How does a binder grip a protein surface where oily side chains lie right beside charged ones? Hydrophobic groups favor burial, while a charge that gives up its water needs a polar partner in return. The target here, a phage protein from Gammaproteobacteria, poses that problem on a mostly helical surface, and the binder is a nanobody of 119 residues. Every structure and every effect on binding described here is a computational prediction, with no measurement behind it.

The target sequence is: MTLNVYIDDQLLAIDIPPEVLEHGEDFFAKMDRDMDLGWKIGPTYVEDPDQTMRVQIAADKMVTAMDTDNRTLLSLMAGYIVTRIPDVKAVRIADGDPLATEIITA

The starting nanobody is: EVQLVESGGGLVQPGGSLRLSCAASGRLFGYYAMGWFRQAPGQEREFVALINGEGTSTDYSDSAKGRFTISRDNAKNTVYLQMNSLKPEDTGVYFCAAGVEYDRSFDYWGQGTQVTVSS

Co-folded model of the target and the binder:
């Protein structure tokens, strides 16, 4: 399975291994529990992020993973997005503003 | 959930070697960063070594560099710490830890294995 990610004018197809989709819920649930305690996004602290913000947080972590060549983190964050937004078509990353990242469903 | 069980601790003379093992349970072992920490009596727990999920990147404390080697075998769900040139200062309880790499924190910990370096 792949997730399409737009960064500037560049489209990237992020591969999500079947094992992440089949067995990754413990990771995704842990990420949700961590975000339940509040999360810092850039200069902003959010005490109880909604589903859109949680996906924006995961998208921001995908950018970090790409910048550091961390393929396992990249796959996990993409897996989080597709499991929490099953109808997702793509994510459009907002450079420098994680909370402006668009989730494209149809 | 990841459960971690350390083994391989014991009593060793200065200059000796030990190999610690950490058996992990659960799925997606290769997606966890793994670390070794140690704690001497009356001291805070201190970082010893870290290995990423793929096993391609490692990091060591200053006291461990050149003497200790962290490795992992993802087929066996196991992480290792090879400890060479052991010193009395290395004495303590050694803990295995696991975490997801989006934060540099470790969320899962073993019970620890005792390492004692004395003559």
């Amino acid at each position: 399975m792949t997730l399409n990610v737009y960064i500037d004018d560049q489209l990237l197809a992020i591969d999500i291994p079947p094992e992440v989709l089949e067995h990754g819920e413990d990771f995704f649930a842990k990420m949700d529990r961590d975000m339940d305690l509040g999360w810092k996004i850039g200069p902003t602290y959010v005490e109880d992020p909604d589903q859109t913000m949680r996906v924006q947080i995961a998208a921001d972590k995908m950018v970090t993973a790409m910048d550091t060549d961390n393929r396992t983190l990249l796959s996990l964050m993409a897996g989080y997005i597709v499991t929490r937004i099953p109808d997702v078509k793509a994510v459009r990353i907002a450079d420098g503003d994680p909370l402006a990242t668009e989730i494209i469903t149809a | 959930e990841v459960q971690l069980v350390e083994s391989g601790g014991g009593l060793v003379q200065p200059g000796g070697s030990l190999r610690l093992s950490c058996a992990a349970s659960g799925r997606l072992f290769g997606y966890y960063a793994m670390g070794w920490f140690r704690q001497a009596p009356g001291q805070e727990r201190e970082f010893v070594a870290l290995i990423n999920g793929e096993g391609t990147s490692t990091d060591y404390s200053d006291s461990a560099k050149g003497r200790f080697t962290i490795s992992r075998d993802n087929a066996k769900n196991t992480v290792y710490l090879q400890m060479n040139s052991l010193k009395p200062e290395d004495t303590g309880v050694y803990f295995c830890a696991a975490g997801v790499e989006y934060d540099r924190s470790f969320d899962y910990w073993g019970q620890g294995t005792q390492v004692t370096v004395s003559s």

Residues are numbered sequentially along each chain, without an antibody numbering scheme. In the starting model, the nanobody's CDR1 loop lies against target E19, V20, H23, F27, T72 and L76. CDR2 touches target T72, and CDR3 reaches target F27, K30, M31, D34, W39, K61 and N70. Each trial makes a replacement in the parent, meaning the best design so far.

Is E54→D, in CDR2, bad news for binding? No, the prediction is about neutral. Binder E54 rests against target T72, whereas the shorter aspartate forms a salt bridge with target R71. Trading one interaction for the other brings no apparent gain, and the parent keeps E54.

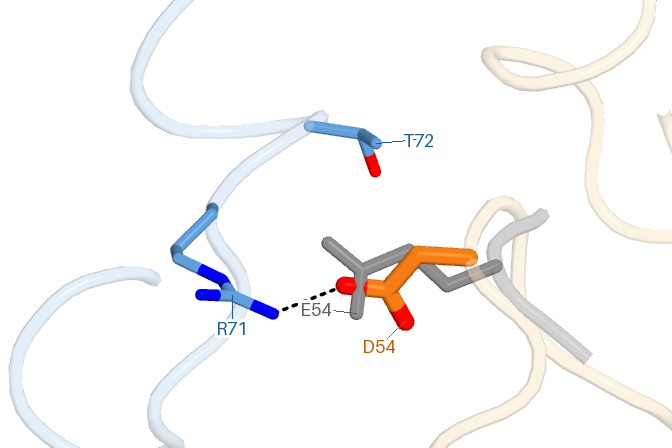
E54→D beside target R71 and T72, with the old side chain in gray, the new one in orange and target residues in blue, as in all the close-ups. Each close-up shows one of several predicted models, with close polar atoms joined by dashes; the text follows the consensus of the predictions, so the two can differ.

If the parent acquires A33→T in CDR1, which way does predicted binding move? Probably nowhere. Neither alanine nor threonine keeps up a contact with the target, so the added hydroxyl has no partner across the interface. The alanine stays.

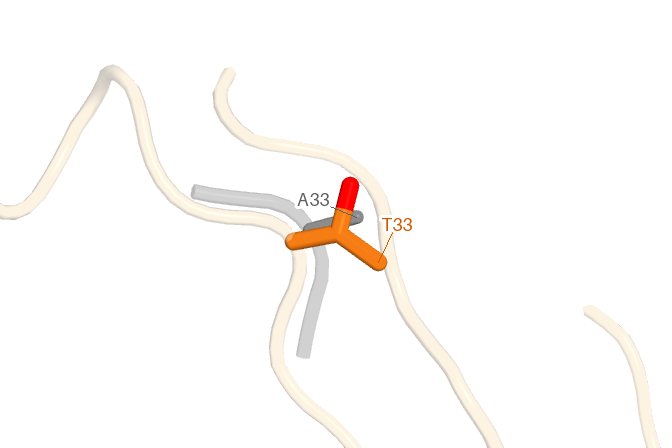
A33→T, with no target residue near enough to draw.

Does Y31→K, also in CDR1, make the nanobody less sticky toward the target? Yes, much less, by prediction. Binder Y31 hydrogen-bonds to target E19 and packs against E19, V20, F27, T72 and L76. Lysine might seem a natural partner for the glutamate, but the variant cannot be placed reliably on the target. A flexible, charged chain is probably a poor substitute for a ring on this largely hydrophobic patch.

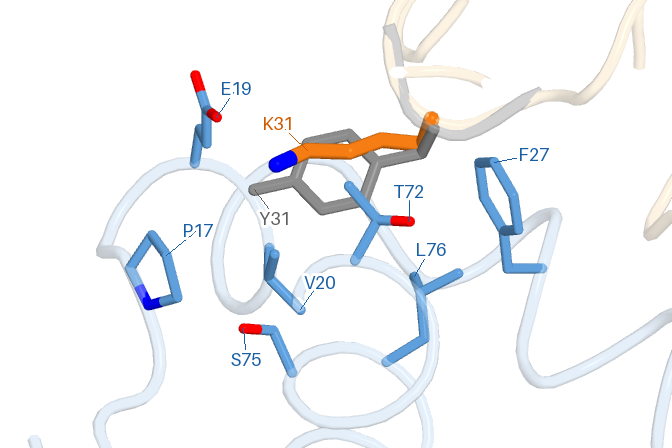
Y31→K laid onto the parent's pose, among target P17, E19, V20, F27, T72, S75 and L76.

Does A33→L improve or worsen binding? It improves it in the model. Like alanine, leucine has no lasting contact with the target, so the contacts do not explain the gain. The larger side chain may support the nanobody's own loops, though that is conjecture. The L33 design becomes the parent.

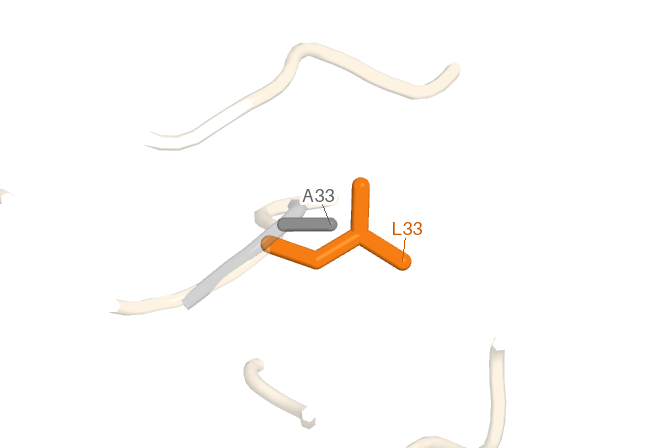
A33→L, with no target residue within drawing range.

Is the Y31→F variant a poorer binder than this parent? Yes, it is predicted to be poorer. Phenylalanine still packs against target V20, T72 and L76, and it touches F27, but the hydrogen bond and packing with E19 are gone. Since the two side chains differ only by a hydroxyl, that group appears to matter in its own right.

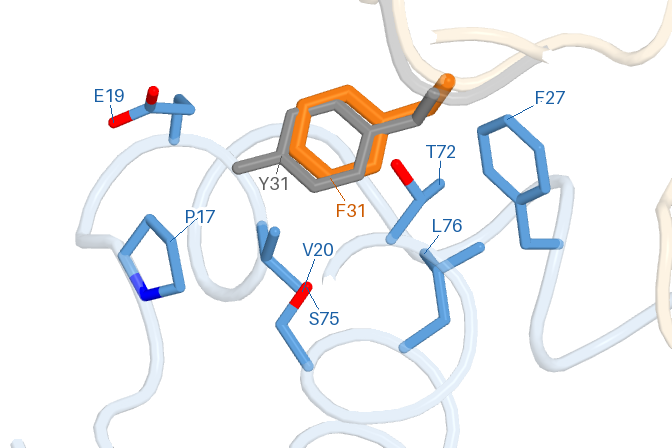
Y31→F with target P17, E19, V20, F27, T72, S75 and L76.

What happens if we go with Y31→L? Predicted binding becomes far weaker, and the model finds no dependable arrangement of the complex. Leucine offers neither a hydroxyl for target E19 nor a flat ring to lay over V20, T72 and L76. The loss is larger than with phenylalanine, which suggests that hydrophobicity alone is insufficient.

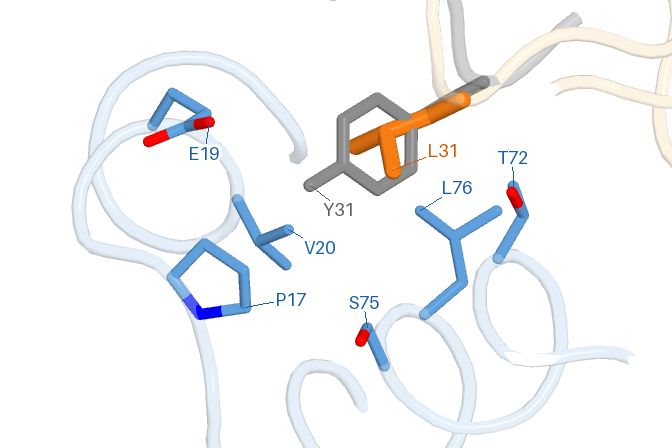
Y31→L near target P17, E19, V20, T72, S75 and L76.

Is Y102→R, in CDR3, bad news? Yes, computed binding suffers badly. Binder Y102 packs against target M31, D34, W39 and K61 and hydrogen-bonds to D34. Arginine could in principle pair with D34, but it would also bring positive charge toward K61 and remove an aromatic ring from beside methionine and tryptophan. Its actual contacts are uncertain, because no trustworthy pose emerges.

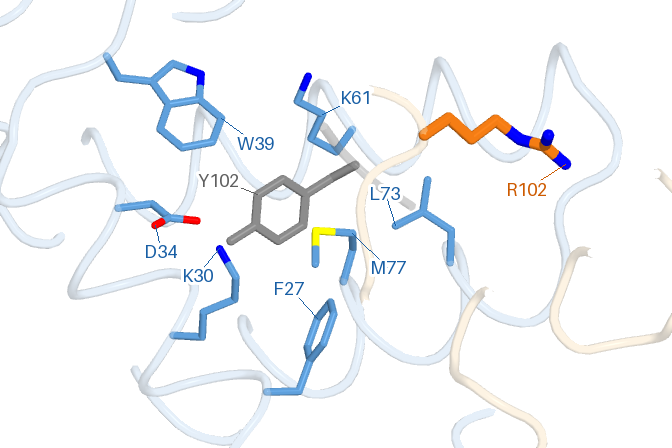
Y102→R laid onto the parent's pose, with target F27, K30, D34, W39, K61, L73 and M77.

Suppose the parent takes on D107→H in CDR3: which way does binding go? Sharply downward, the model predicts. Binder D107 packs against target K30 and forms a salt bridge with it. Histidine keeps the packing and makes a hydrogen bond, but it has no negative charge, and binder V100 also loses touch with K30. A neutral hydrogen bond seems unable to replace the ion pair.

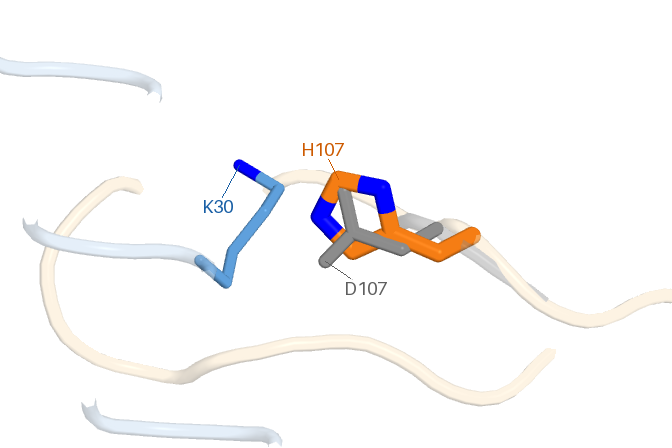
D107→H beside target K30.

With L28→I in CDR1, does the nanobody become less sticky? Yes, the predicted drop is large. Binder L28 lies against target E19 and H23. Isoleucine keeps those contacts and even adds F27, while binder V100 loses target K30. These changes hardly account for so large an effect. Isoleucine branches at the β-carbon, next to the backbone, and may disturb the loop's shape.

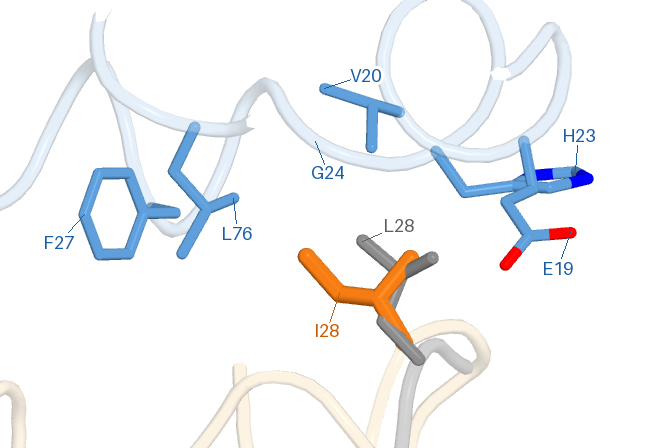
L28→I among target E19, V20, H23, G24, F27 and L76.

Does Y31→D help or hurt? It is predicted to hurt a great deal, and it leaves the pose unresolved. In the tyrosine's place, aspartate would set a negative charge near target E19 and leave much of the patch around V20 and L76 uncovered. As with lysine and leucine, losing the ring goes with a severe penalty, and Y31 stays.

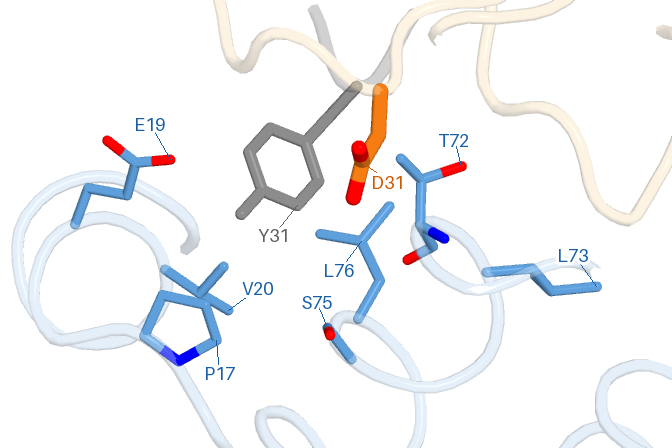
Y31→D laid onto the parent's pose, near target P17, E19, V20, T72, L73, S75 and L76.

Is the V100→L variant, altered in CDR3, a poorer binder than the parent? Yes, according to the prediction. Valine and leucine both pack against target F27 and K30, so the contacts leave the decline unexplained. The extra carbon finds no new partner and may simply fit less comfortably. Valine is retained.

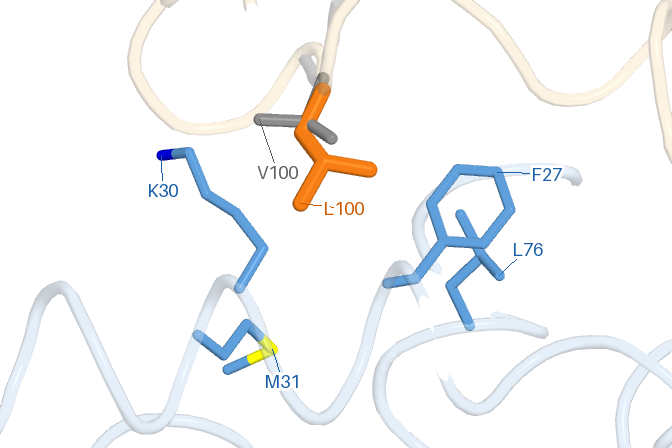
V100→L with target F27, K30, M31 and L76.

What does L28→V do to binding? The model makes it far weaker and cannot settle on a pose. Valine is shorter than the leucine that rests on target E19 and H23, but size cannot be the whole explanation, since isoleucine also fares badly. Both branch at the β-carbon, which points to leucine's particular shape as the useful feature.

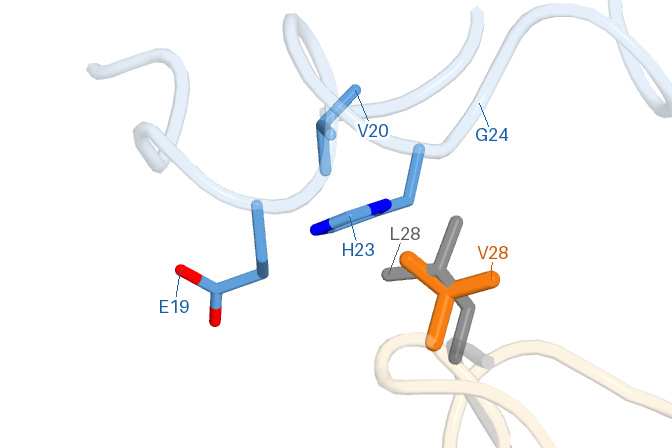
L28→V near target E19, V20, H23 and G24.

Is E101→D, in CDR3, bad news for binding? No, it is good news: predicted binding rises. Both acids hydrogen-bond to target N70, and the shorter aspartate may hold that bond with less flexibility to give up. Binder V100 loses its contact with target K30 here too, so that contact seems dispensable. The parent now carries L33 and D101.

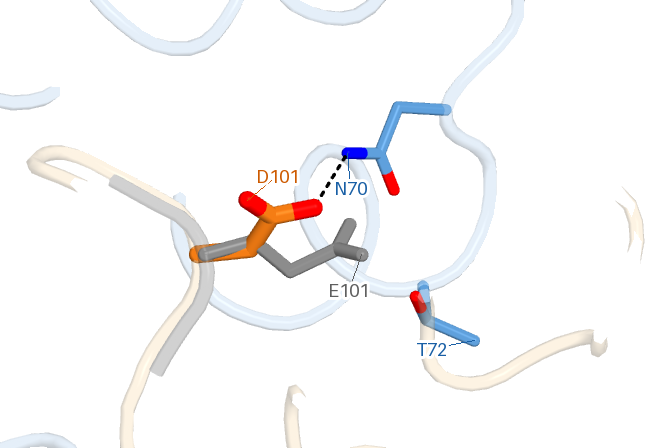
E101→D beside target N70 and T72.

If this new parent acquires V100→L, where does binding go? Downward, most likely, as the model again prefers valine. Binder V100 now touches only target F27. Leucine reaches K30 as well, but binder Y102 stops packing against target D34. The added bulk may be unsettling its neighbor, so an extra contact need not be an advantage.

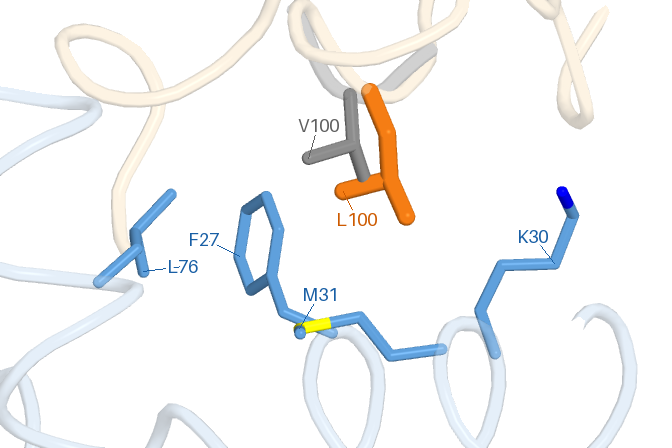
V100→L in the D101 parent, with target F27, K30, M31 and L76.

Does E54→D make the present parent less sticky? No, it is predicted to be about equally sticky. This time it is binder E54 that forms the salt bridge with target R71, packing on R71 and T72, while aspartate only grazes them. Gaining this bridge earlier and losing it now both make little difference, suggesting that it contributes little. E54 remains.

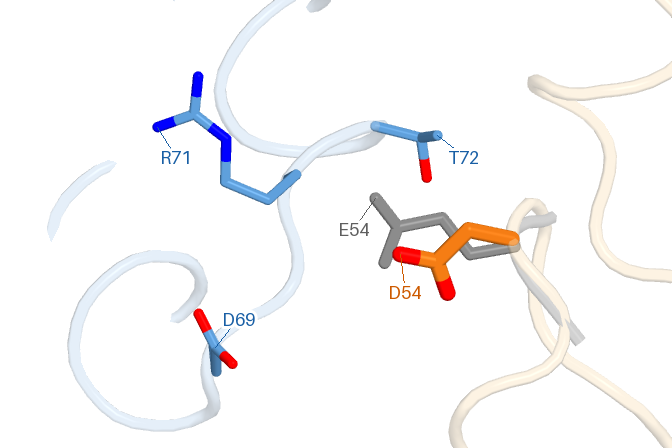
E54→D near target D69, R71 and T72.

Does Y102→L improve or worsen binding? It worsens it greatly in the calculation. In this parent, binder Y102 packs against target M31, D34, W39, K61, L73 and M77, with a hydrogen bond to D34 and a backbone hydrogen bond with K61. Leucine keeps only the packing on K61. Elsewhere, binder E54 gains a hydrogen bond to the backbone of target R71 and binder D103 meets target W39, but these evidently do not compensate.

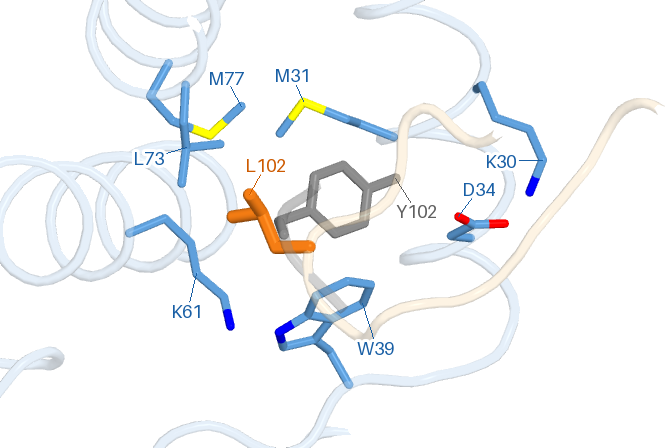
Y102→L among target K30, M31, D34, W39, K61, L73 and M77.

Is the G30→L variant, altered in CDR1, a poorer binder than the parent? No, it is predicted to be a better one. Binder G30 has no side chain and scarcely reaches target T72, whereas leucine packs against it. Threonine's methyl group suits a nonpolar neighbor, and replacing glycine may also steady the loop. L30 joins L33 and D101 in the parent.

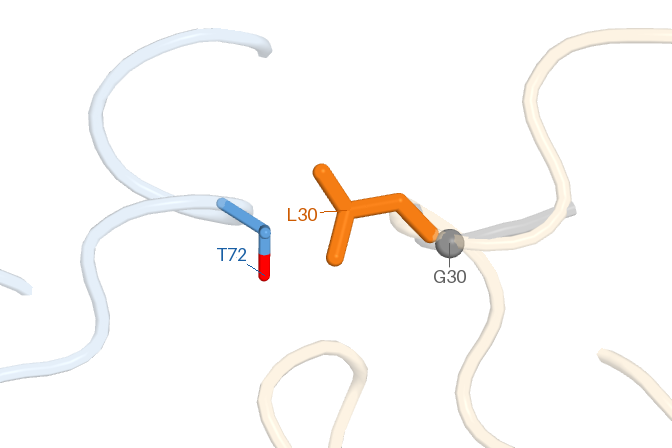
G30→L beside target T72.

What happens with Y102→I? Modelled binding gets much weaker. Isoleucine packs against target M31, W39, K61 and M77, but it loses the tyrosine's contact with D34 and the hydrogen bonds with D34 and K61. Together with the arginine and leucine results, this suggests a site that needs both a broad ring and a polar tip, although these trials do not separate the two.

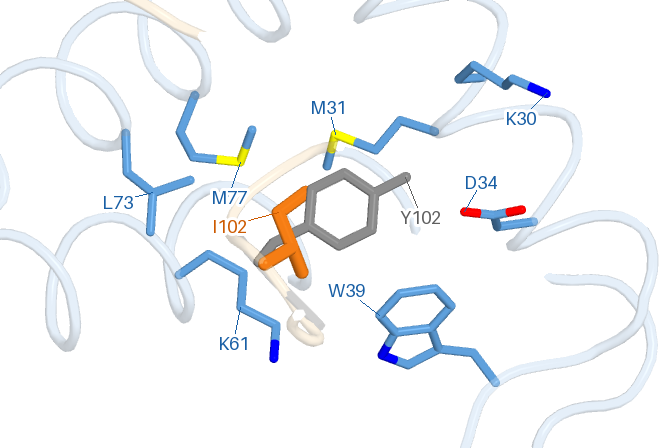
Y102→I among target K30, M31, D34, W39, K61, L73 and M77.

Is R27→F, in CDR1, bad news? Yes, predicted binding falls steeply. Binder R27 packs against target H23 and hydrogen-bonds to it, while phenylalanine makes no sustained contact with the target. The interface also shifts: binder L28 and Y31 lose target F27, and binder Y102 picks up target F27 and L73 while losing its packing on D34. The arginine may therefore help position CDR1, and it stays.

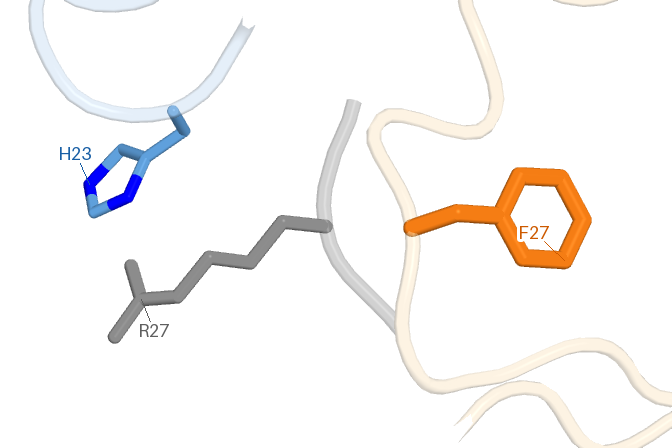
R27→F beside target H23.

The best design overall combines G30→L + A33→L + E101→D. It is predicted to bind far better than the starting nanobody, with a confidently modelled interface.

Its sequence is: EVQLVESGGGLVQPGGSLRLSCAASGRLFLYYLMGWFRQAPGQEREFVALINGEGTSTDYSDSAKGRFTISRDNAKNTVYLQMNSLKPEDTGVYFCAAGVDYDRSFDYWGQGTQVTVSS

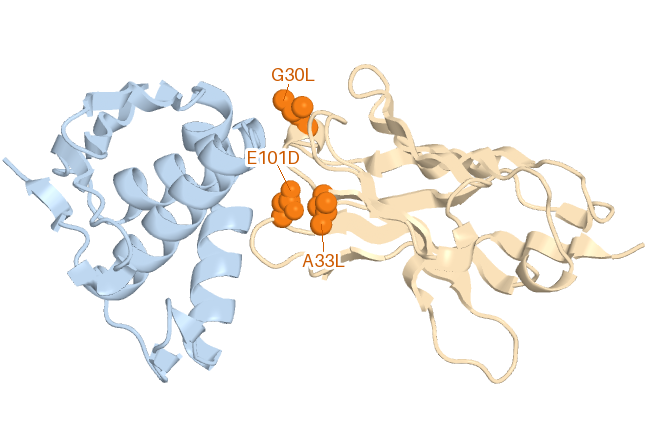
The whole final complex, with the target in pale blue, the nanobody in pale orange and the side chains that differ from the start as orange spheres.

What, then, does this target want from a binder? The predictions favor tyrosines at binder positions 31 and 102, each laying a ring on hydrophobic surface and hydrogen-bonding to a target acid, E19 and D34 respectively. They also favor arginine at 27 for target H23, leucine at 28 against E19 and H23, and a negative charge at 107 for K30. Around these, the models prefer a compact valine at 100 on target F27, aspartate at 101 for N70, leucine at 30 against T72, and leucine at 33 despite its lack of a steady target contact. Position 54 accepts either acid.

The predictions argue against charged or aliphatic substitutes for either tyrosine, removal of the hydroxyl at 31, β-branching at 28, extra bulk at 100, and giving up the polar partners of target H23 and K30.